# Substitutions in a minibinder against response regulator Rcp1

The target, from the Sporocytophaga response regulator Rcp1: MPEKKFNKVLLVDDDKINNYINLRLIRRIGLSEEIIVTNNGQEAITYLKKCDKNELPTLILLDINMPVMDGFEFLEEYEKLKVNTVERPMIVVLTTSTNTNDIKKVESSPIAAGYINKPLTEENLLGFIRRNASVV

The starting minibinder, 71 residues long: PPVQMTPEQRREFEAAIARMYRFFDKPFALGDGAFTLDEEAAADMEAINRQMLEALGEEKLDRALRELAAQ

Folding the sequences together gives this model.
């Protein structure tokens, strides 16, 4: 049982198998009861624009390499939404890259909490959440 | 190396994968390309997951899904 639950989790990944793996994981560990799945950054932004302030995701799992709108473009577009929230979502970038440029981009983002190297596992996800739960 | 499966295990896994792809094609009321896991969708997902688990078990299933995701 995780010590922290999220009201709503948003998955942003163009690969349906990755989304299924992550969906299975989130449900198995009981991290959230409400899960939204999108297949690119544009679908995710469109969804977020329609959300009421009290219905916004509190955890976002974001893949970098996607068609239409990649993960970095998503981060830029998210900033433009200017969502007035007291509690900012935990935005976690999922990557297979060891490329220092990609890592620097994540670390320099004002809204990304950090990154996890794929594959996503119970251990690395819960470990990340625990390390970042006290930041605010 | 590929996950080893008997012919029966492979048939069951591939059938479940086909169900999984259809699961994500299910239309939702908002129509904005977002998939929301409502109660009915959650039950369907659990049935698909159970089918895969019964065929392969947790460890082999996890490896098989990750192999498929990698290509």

The site includes a target helix that presents hydrophobic and aromatic side chains (Ile17, Tyr20, Ile21, Leu23) among positively charged ones (Lys16, Arg24, Arg27, Arg28). The binder's three helices gather around it, while a binder loop runs along the target strand containing Ile35, Ile36 and Val37.

All structures and binding changes here come from computational prediction rather than measurement. Each variant is built from, and compared with, the incumbent, meaning the best design so far.

## L68V

Binder Leu68, in the third helix, rests against target Ile17. What happens with the shorter valine?

Prediction: The variant is expected to be a weaker binder, so leucine stays. Val68 still meets Ile17, but binder Leu37 loses its backbone hydrogen bond and packing with target Ile35. Valine's shorter reach and poorer fit in helices may alter how the binder sits.

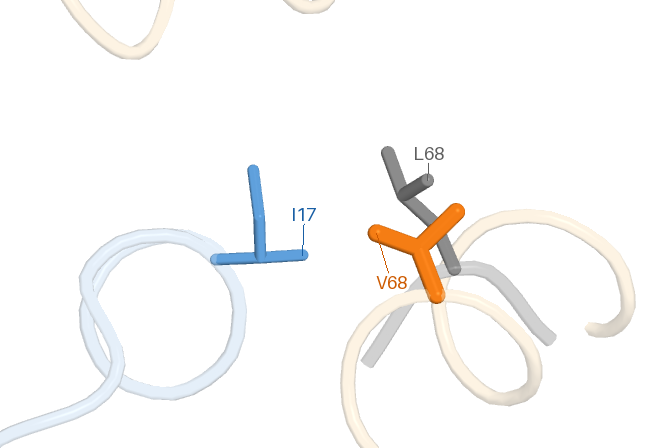
L68V beside target Ile17, with the old side chain gray, the new one orange and the target blue. These views use one predicted model apiece and draw its polar contacts as dashes; some don't hold up in repeat predictions, and the text doesn't count them.

## G33T and L65A

Binder Gly33, in the loop, grazes target Val37, Thr38 and Glu43, while binder Leu65, in the third helix, packs against target Tyr20, Ile21 and Arg24. How do threonine and alanine fare?

Prediction: The pair is predicted to be severely damaging and is dropped. The binder cannot be placed reliably, leaving its contacts unknown. Alanine may leave a hydrophobic cavity, or threonine may restrict a loop that needs glycine's flexibility.

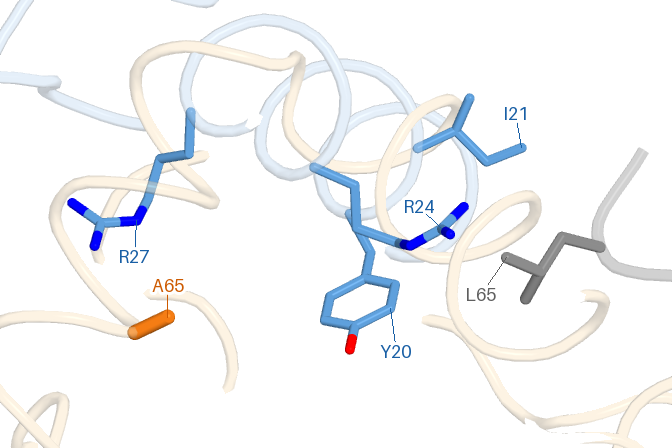
L65A laid onto the incumbent's pose, with target Tyr20, Ile21, Arg24 and Arg27.

## M20A

Binder Met20, in the first helix, lies against target Ile17 and Tyr20. What follows from trimming it to alanine?

Prediction: A much weaker binder is expected, and methionine remains. Ala20 has no consistent target contact, and the loop's backbone hydrogen bond with target Val37 disappears. Methionine's long, flexible side chain probably fills space that a methyl group cannot.

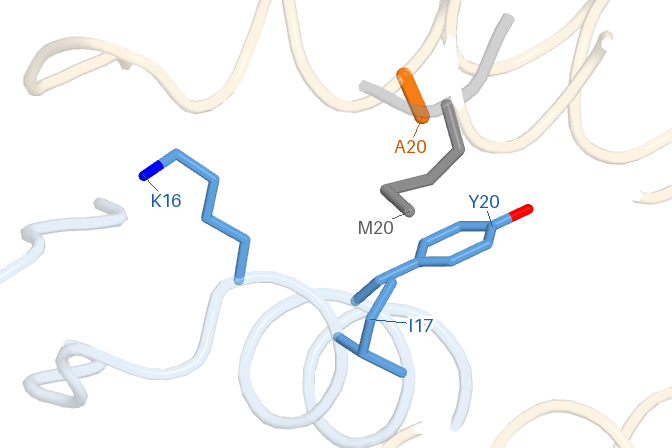
M20A with target Lys16, Ile17 and Tyr20.

## E58Q

Binder Glu58, in the third helix, forms salt bridges with target Arg24 and Arg28. What does removing its charge do?

Prediction: The substitution is predicted to be neutral and is not adopted. Gln58 only brushes the arginines. The binder shifts, and its Phe28 replaces its Phe35 as the backbone partner of target Val37. New contacts may offset the lost ones.

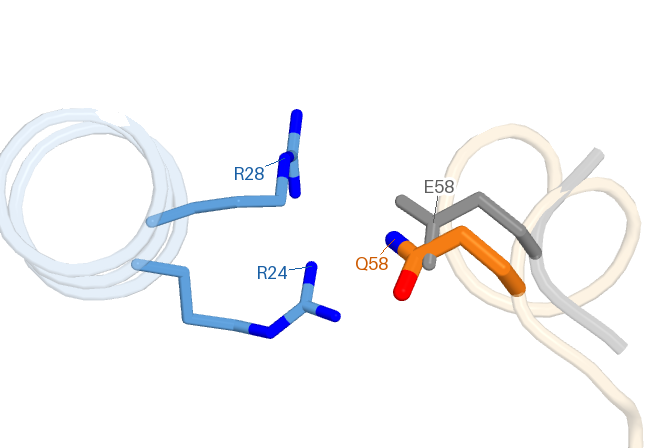
E58Q with target Arg24 and Arg28.

## D25Q and L53E

Binder Asp25, in the first helix, lightly touches target Lys16, and binder Leu53, in the second, just reaches target Arg24. What if one loses a negative charge and the other gains one?

Prediction: Binding is expected to stay about the same, so the incumbent stands. Gln25 has no lasting target contact, while Glu53 forms a salt bridge with Arg24. An exposed ion pair may gain little over contact with water, or the substitutions may cancel.

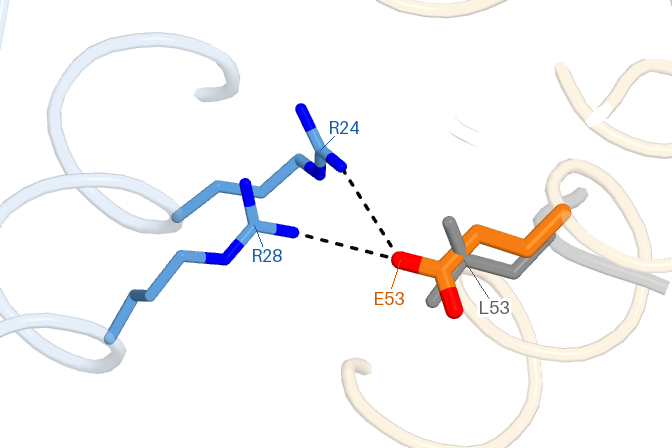
L53E with target Arg24 and Arg28.

## N49T

Binder Asn49, in the second helix, hydrogen-bonds through its backbone to target Tyr20, and both packs against and hydrogen-bonds to target Arg24. How does threonine compare?

Prediction: Threonine is predicted to be tolerated, without a gain, and is not kept. Thr49 hydrogen-bonds to Tyr20 and still touches Arg24, but the original hydrogen bonds are gone. One polar arrangement seems to stand in for another.

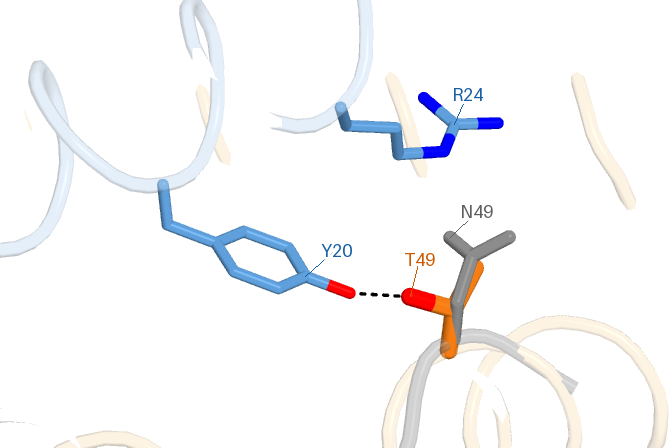
N49T with target Tyr20 and Arg24.

## L30E and F35L

Binder Leu30, in the first helix, skims target Lys50. In the loop, binder Phe35 packs against target Val37 and shares a backbone hydrogen bond with it. What do glutamate and leucine bring?

Prediction: The pair is predicted to be beneficial, and the variant becomes the incumbent. Leu35 keeps both interactions with Val37, and Glu30 makes no steady target contact, so the contacts do not explain the gain. Leucine might fit more easily, or glutamate might suit an exposed position.

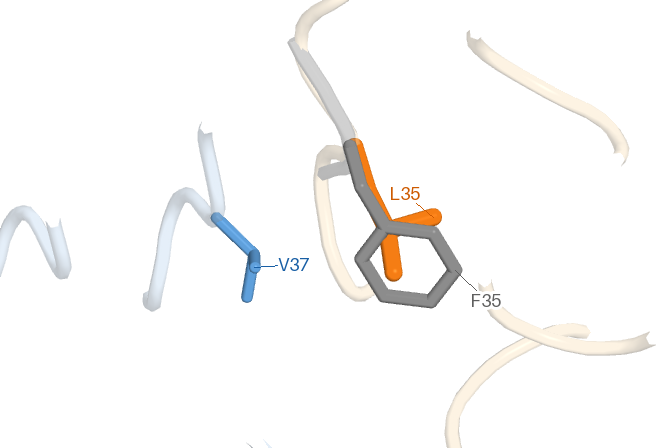
F35L with target Val37.

## T36I and N49D

Binder Thr36, in the loop, leans on target Ile36, and binder Asn49 engages target Tyr20 and Arg24. What comes of making the first hydrophobic and the second acidic?

Prediction: Together they are predicted to be neutral, and the incumbent is unchanged. The new isoleucine packs against the same partner. Asp49 gains a further hydrogen bond to Tyr20 and a salt bridge with Arg24. These look complementary, but may add little here or be offset by the loop substitution.

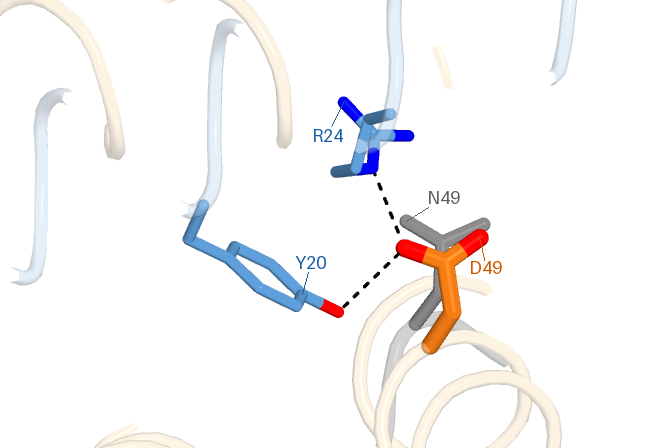
N49D with target Tyr20 and Arg24.

## A34V

Binder Ala34, in the loop, sits against target Tyr47. How does the larger valine do?

Prediction: This variant is expected to be a stronger binder and takes over as incumbent. Val34 stays on Tyr47, and binder Phe28 picks up target Lys16, although binder Leu65 leaves target Tyr20. Valine's extra methyl groups plausibly cover the Tyr47 ring more fully.

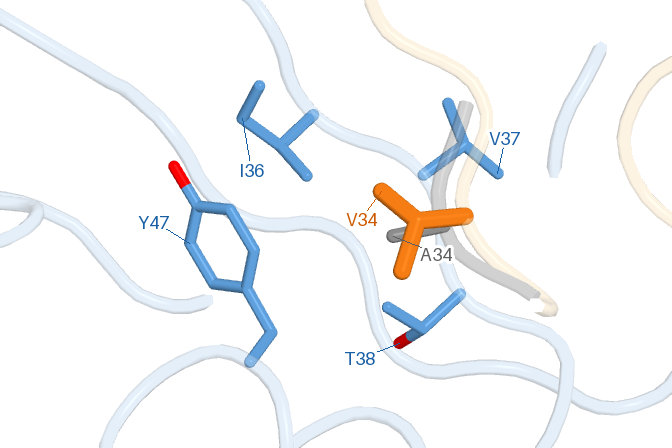
A34V with target Ile36, Val37, Thr38 and Tyr47.

## L35G and R66F

Binder Leu35 pairs with target Val37. Binder Arg66, in the third helix, packs against target Ile21 and Pro119 and hydrogen-bonds to the backbone of target Leu120. What happens with glycine and phenylalanine?

Prediction: The combination is predicted to be deleterious and is set aside. Gly35 keeps the backbone hydrogen bond but loses the packing, whereas Phe66 keeps the packing but loses the hydrogen bond. Either loss could matter, as could a more flexible loop.

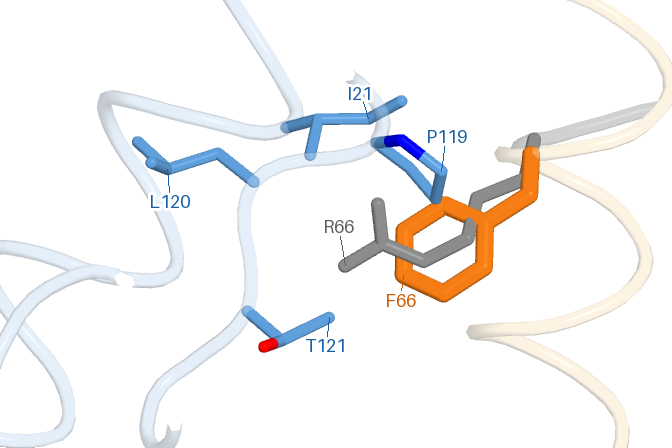
R66F with target Ile21, Pro119, Leu120 and Thr121.

## E67Q

Binder Glu67, in the third helix, has no regular partner on the target. Does its charge matter?

Prediction: Essentially unchanged binding is expected, and glutamate stays. Gln67 also lacks a steady target contact, which probably explains the indifference.

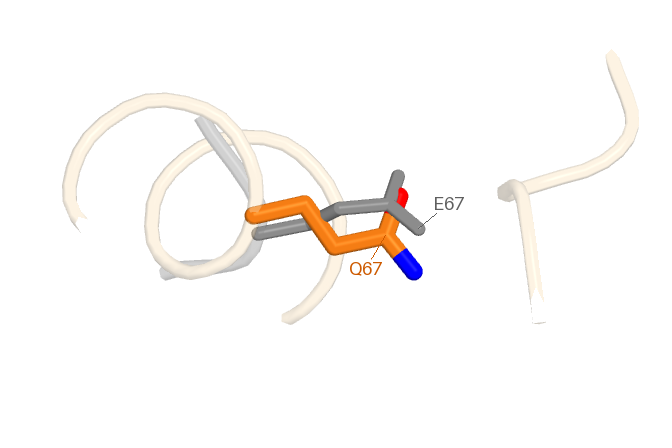
E67Q, with no target residue close enough to be drawn.

## M20L and F24V

In the incumbent's first helix, Met20 touches target Lys16, Ile17 and Tyr20, and binder Phe24 spans target Lys16, Asn19, Tyr20 and Leu23. How do other hydrophobic residues compare?

Prediction: The variant is expected to be a far weaker binder and is discarded. Leu20 reaches only target Tyr20, and Val24 only target Lys16. Length and shape appear to matter beyond hydrophobicity, though the two effects cannot be separated.

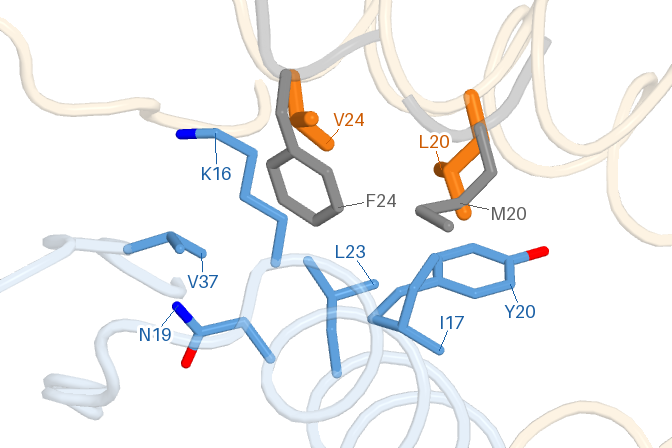
F24V and M20L with target Lys16, Ile17, Asn19, Tyr20, Leu23 and Val37.

## L61E

Binder Leu61, in the third helix, lies against target Arg24. What does a negative charge do here?

Prediction: Glutamate is predicted to be highly damaging, so leucine is retained. Glu61 forms a salt bridge with Arg24, but binder Leu65 loses its packing on that arginine, and binder Glu58 loses its bridge to target Arg28. An ion pair probably cannot repay the cost of putting charge among nonpolar contacts.

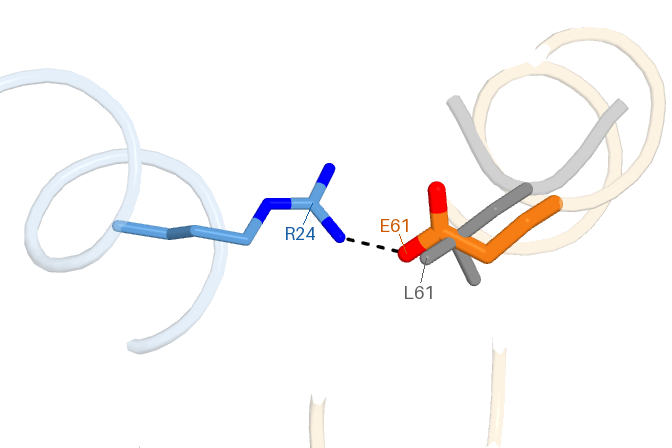
L61E with target Arg24.

## F24N and V34Q

Binder Phe24 covers target Lys16, Asn19, Tyr20 and Leu23, and binder Val34 meets target Tyr47. What if both become polar amides?

Prediction: A strongly deleterious effect is predicted, and neither is kept. Asn24 retains only Lys16, and Gln34 has no stable target contact. The binder shifts, losing the backbone hydrogen bond between its Leu35 and target Val37. Lost nonpolar packing at either position or both is the likely cause.

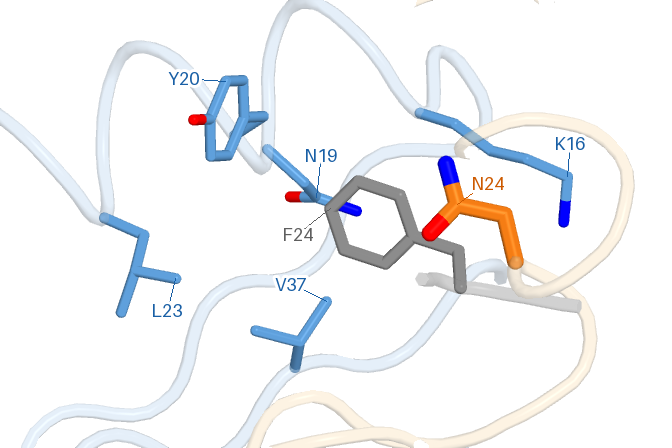
F24N with target Lys16, Asn19, Tyr20, Leu23 and Val37.

## L35W and A69F

Binder Leu35 rests on target Val37, and binder Ala69, late in the third helix, touches target Ile17. How do large aromatic residues fare?

Prediction: The pair is predicted to be very damaging and is not carried forward. Trp35 adds contact with target Leu23, while Phe69 trades Ile17 for target Asn18, Ile21, Lys118 and Pro119. Binder Asn49 loses its backbone hydrogen bond to target Tyr20. The contacts alone hardly explain so large a drop, though the bulk may strain the fit.

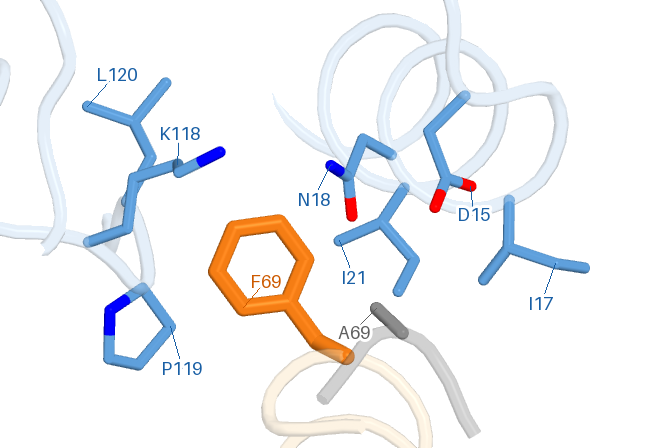
A69F with target residues including Ile17, Asn18, Ile21, Lys118 and Pro119.

## P27Y and N49D

Binder Pro27, in the first helix, has no consistent target contact, while binder Asn49 hydrogen-bonds to target Tyr20 and Arg24. What do tyrosine and aspartate do together?

Prediction: They are predicted to be advantageous, giving a new incumbent. Asp49 again adds a hydrogen bond to Tyr20 and a salt bridge with Arg24. Binder Tyr27 finds no steady target partner, but replacing proline may ease the helix. Because N49D with T36I is predicted to be neutral on an earlier incumbent, aspartate cannot take the credit alone.

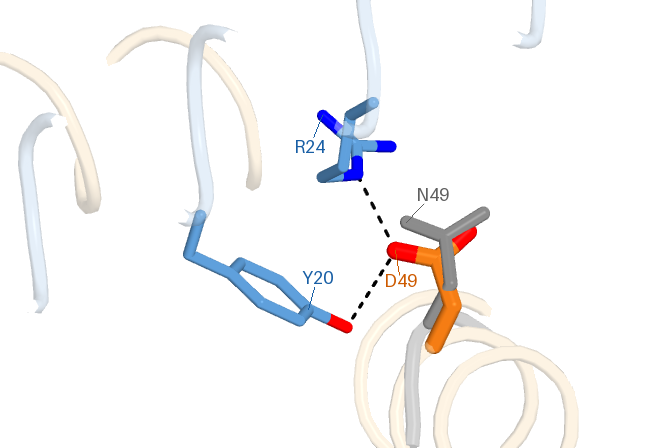
N49D with target Tyr20 and Arg24.

## L37D

Binder Leu37, in the loop, packs against target Arg27 and Ile35 and shares a backbone hydrogen bond with the latter. How does aspartate compare?

Prediction: A weaker binder is expected, and leucine stays. Asp37 keeps the Ile35 interactions and forms a salt bridge with Arg27, but binder Met20 and Phe24 lose contact with target Lys16 and Leu23, respectively. Leucine's nonpolar surface seems more useful here than a matching charge.

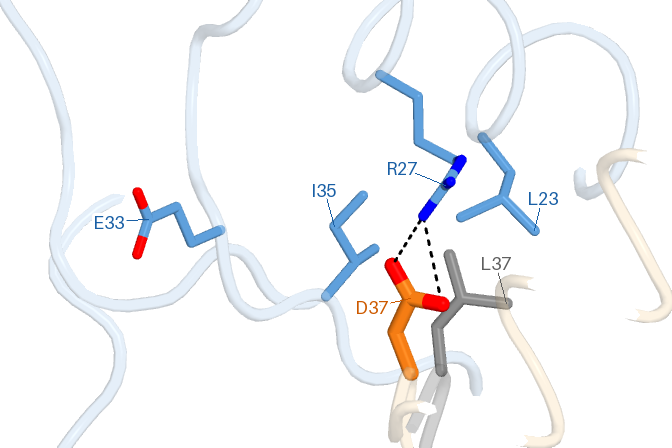
L37D with target Leu23, Arg27, Glu33 and Ile35.

## The resulting design

The best design overall carries P27Y, L30E, A34V, F35L and N49D. It is expected to be a much stronger binder than the starting design, and its interface is modelled with confidence.

Its sequence: PPVQMTPEQRREFEAAIARMYRFFDKYFAEGDGVLTLDEEAAADMEAIDRQMLEALGEEKLDRALRELAAQ

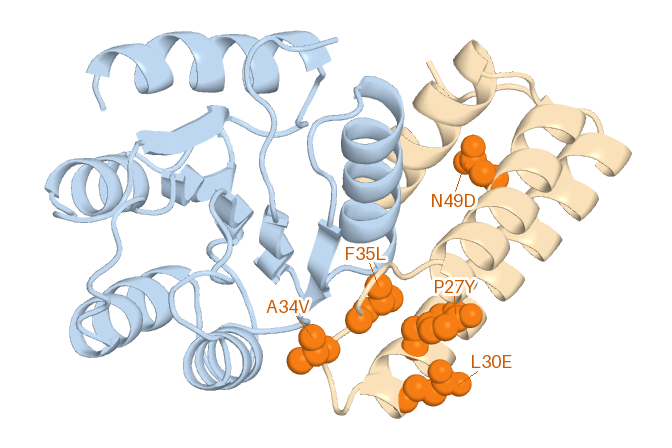
The final complex, with the target pale blue, the binder pale orange and the side chains that differ from the start as orange spheres.

## What this target wants from a binder

The predictions favor well-fitted hydrophobic cover for the target helix around Ile17, Tyr20 and Ile21. On the binder, that means long Met20, aromatic Phe24 and leucines at 61, 65 and 68, although Phe24 and Leu65 are tested only in paired substitutions.

Along the target strand, they favor backbone hydrogen bonds from binder Leu35 and Leu37, with binder Val34 against target Tyr47. Binder position 49 accepts small polar side chains near target Tyr20 and Arg24, and binder Arg66 supplies both packing and a hydrogen bond to the target's Pro119–Leu120 loop.

The predictions disfavor shrinking the central hydrophobic residues or making them polar, and likewise placing large aromatics at binder positions 35 and 69 together. Despite the target's arginines, they favor keeping acids out of binder positions 37 and 61, where a new salt bridge comes with weaker predicted binding.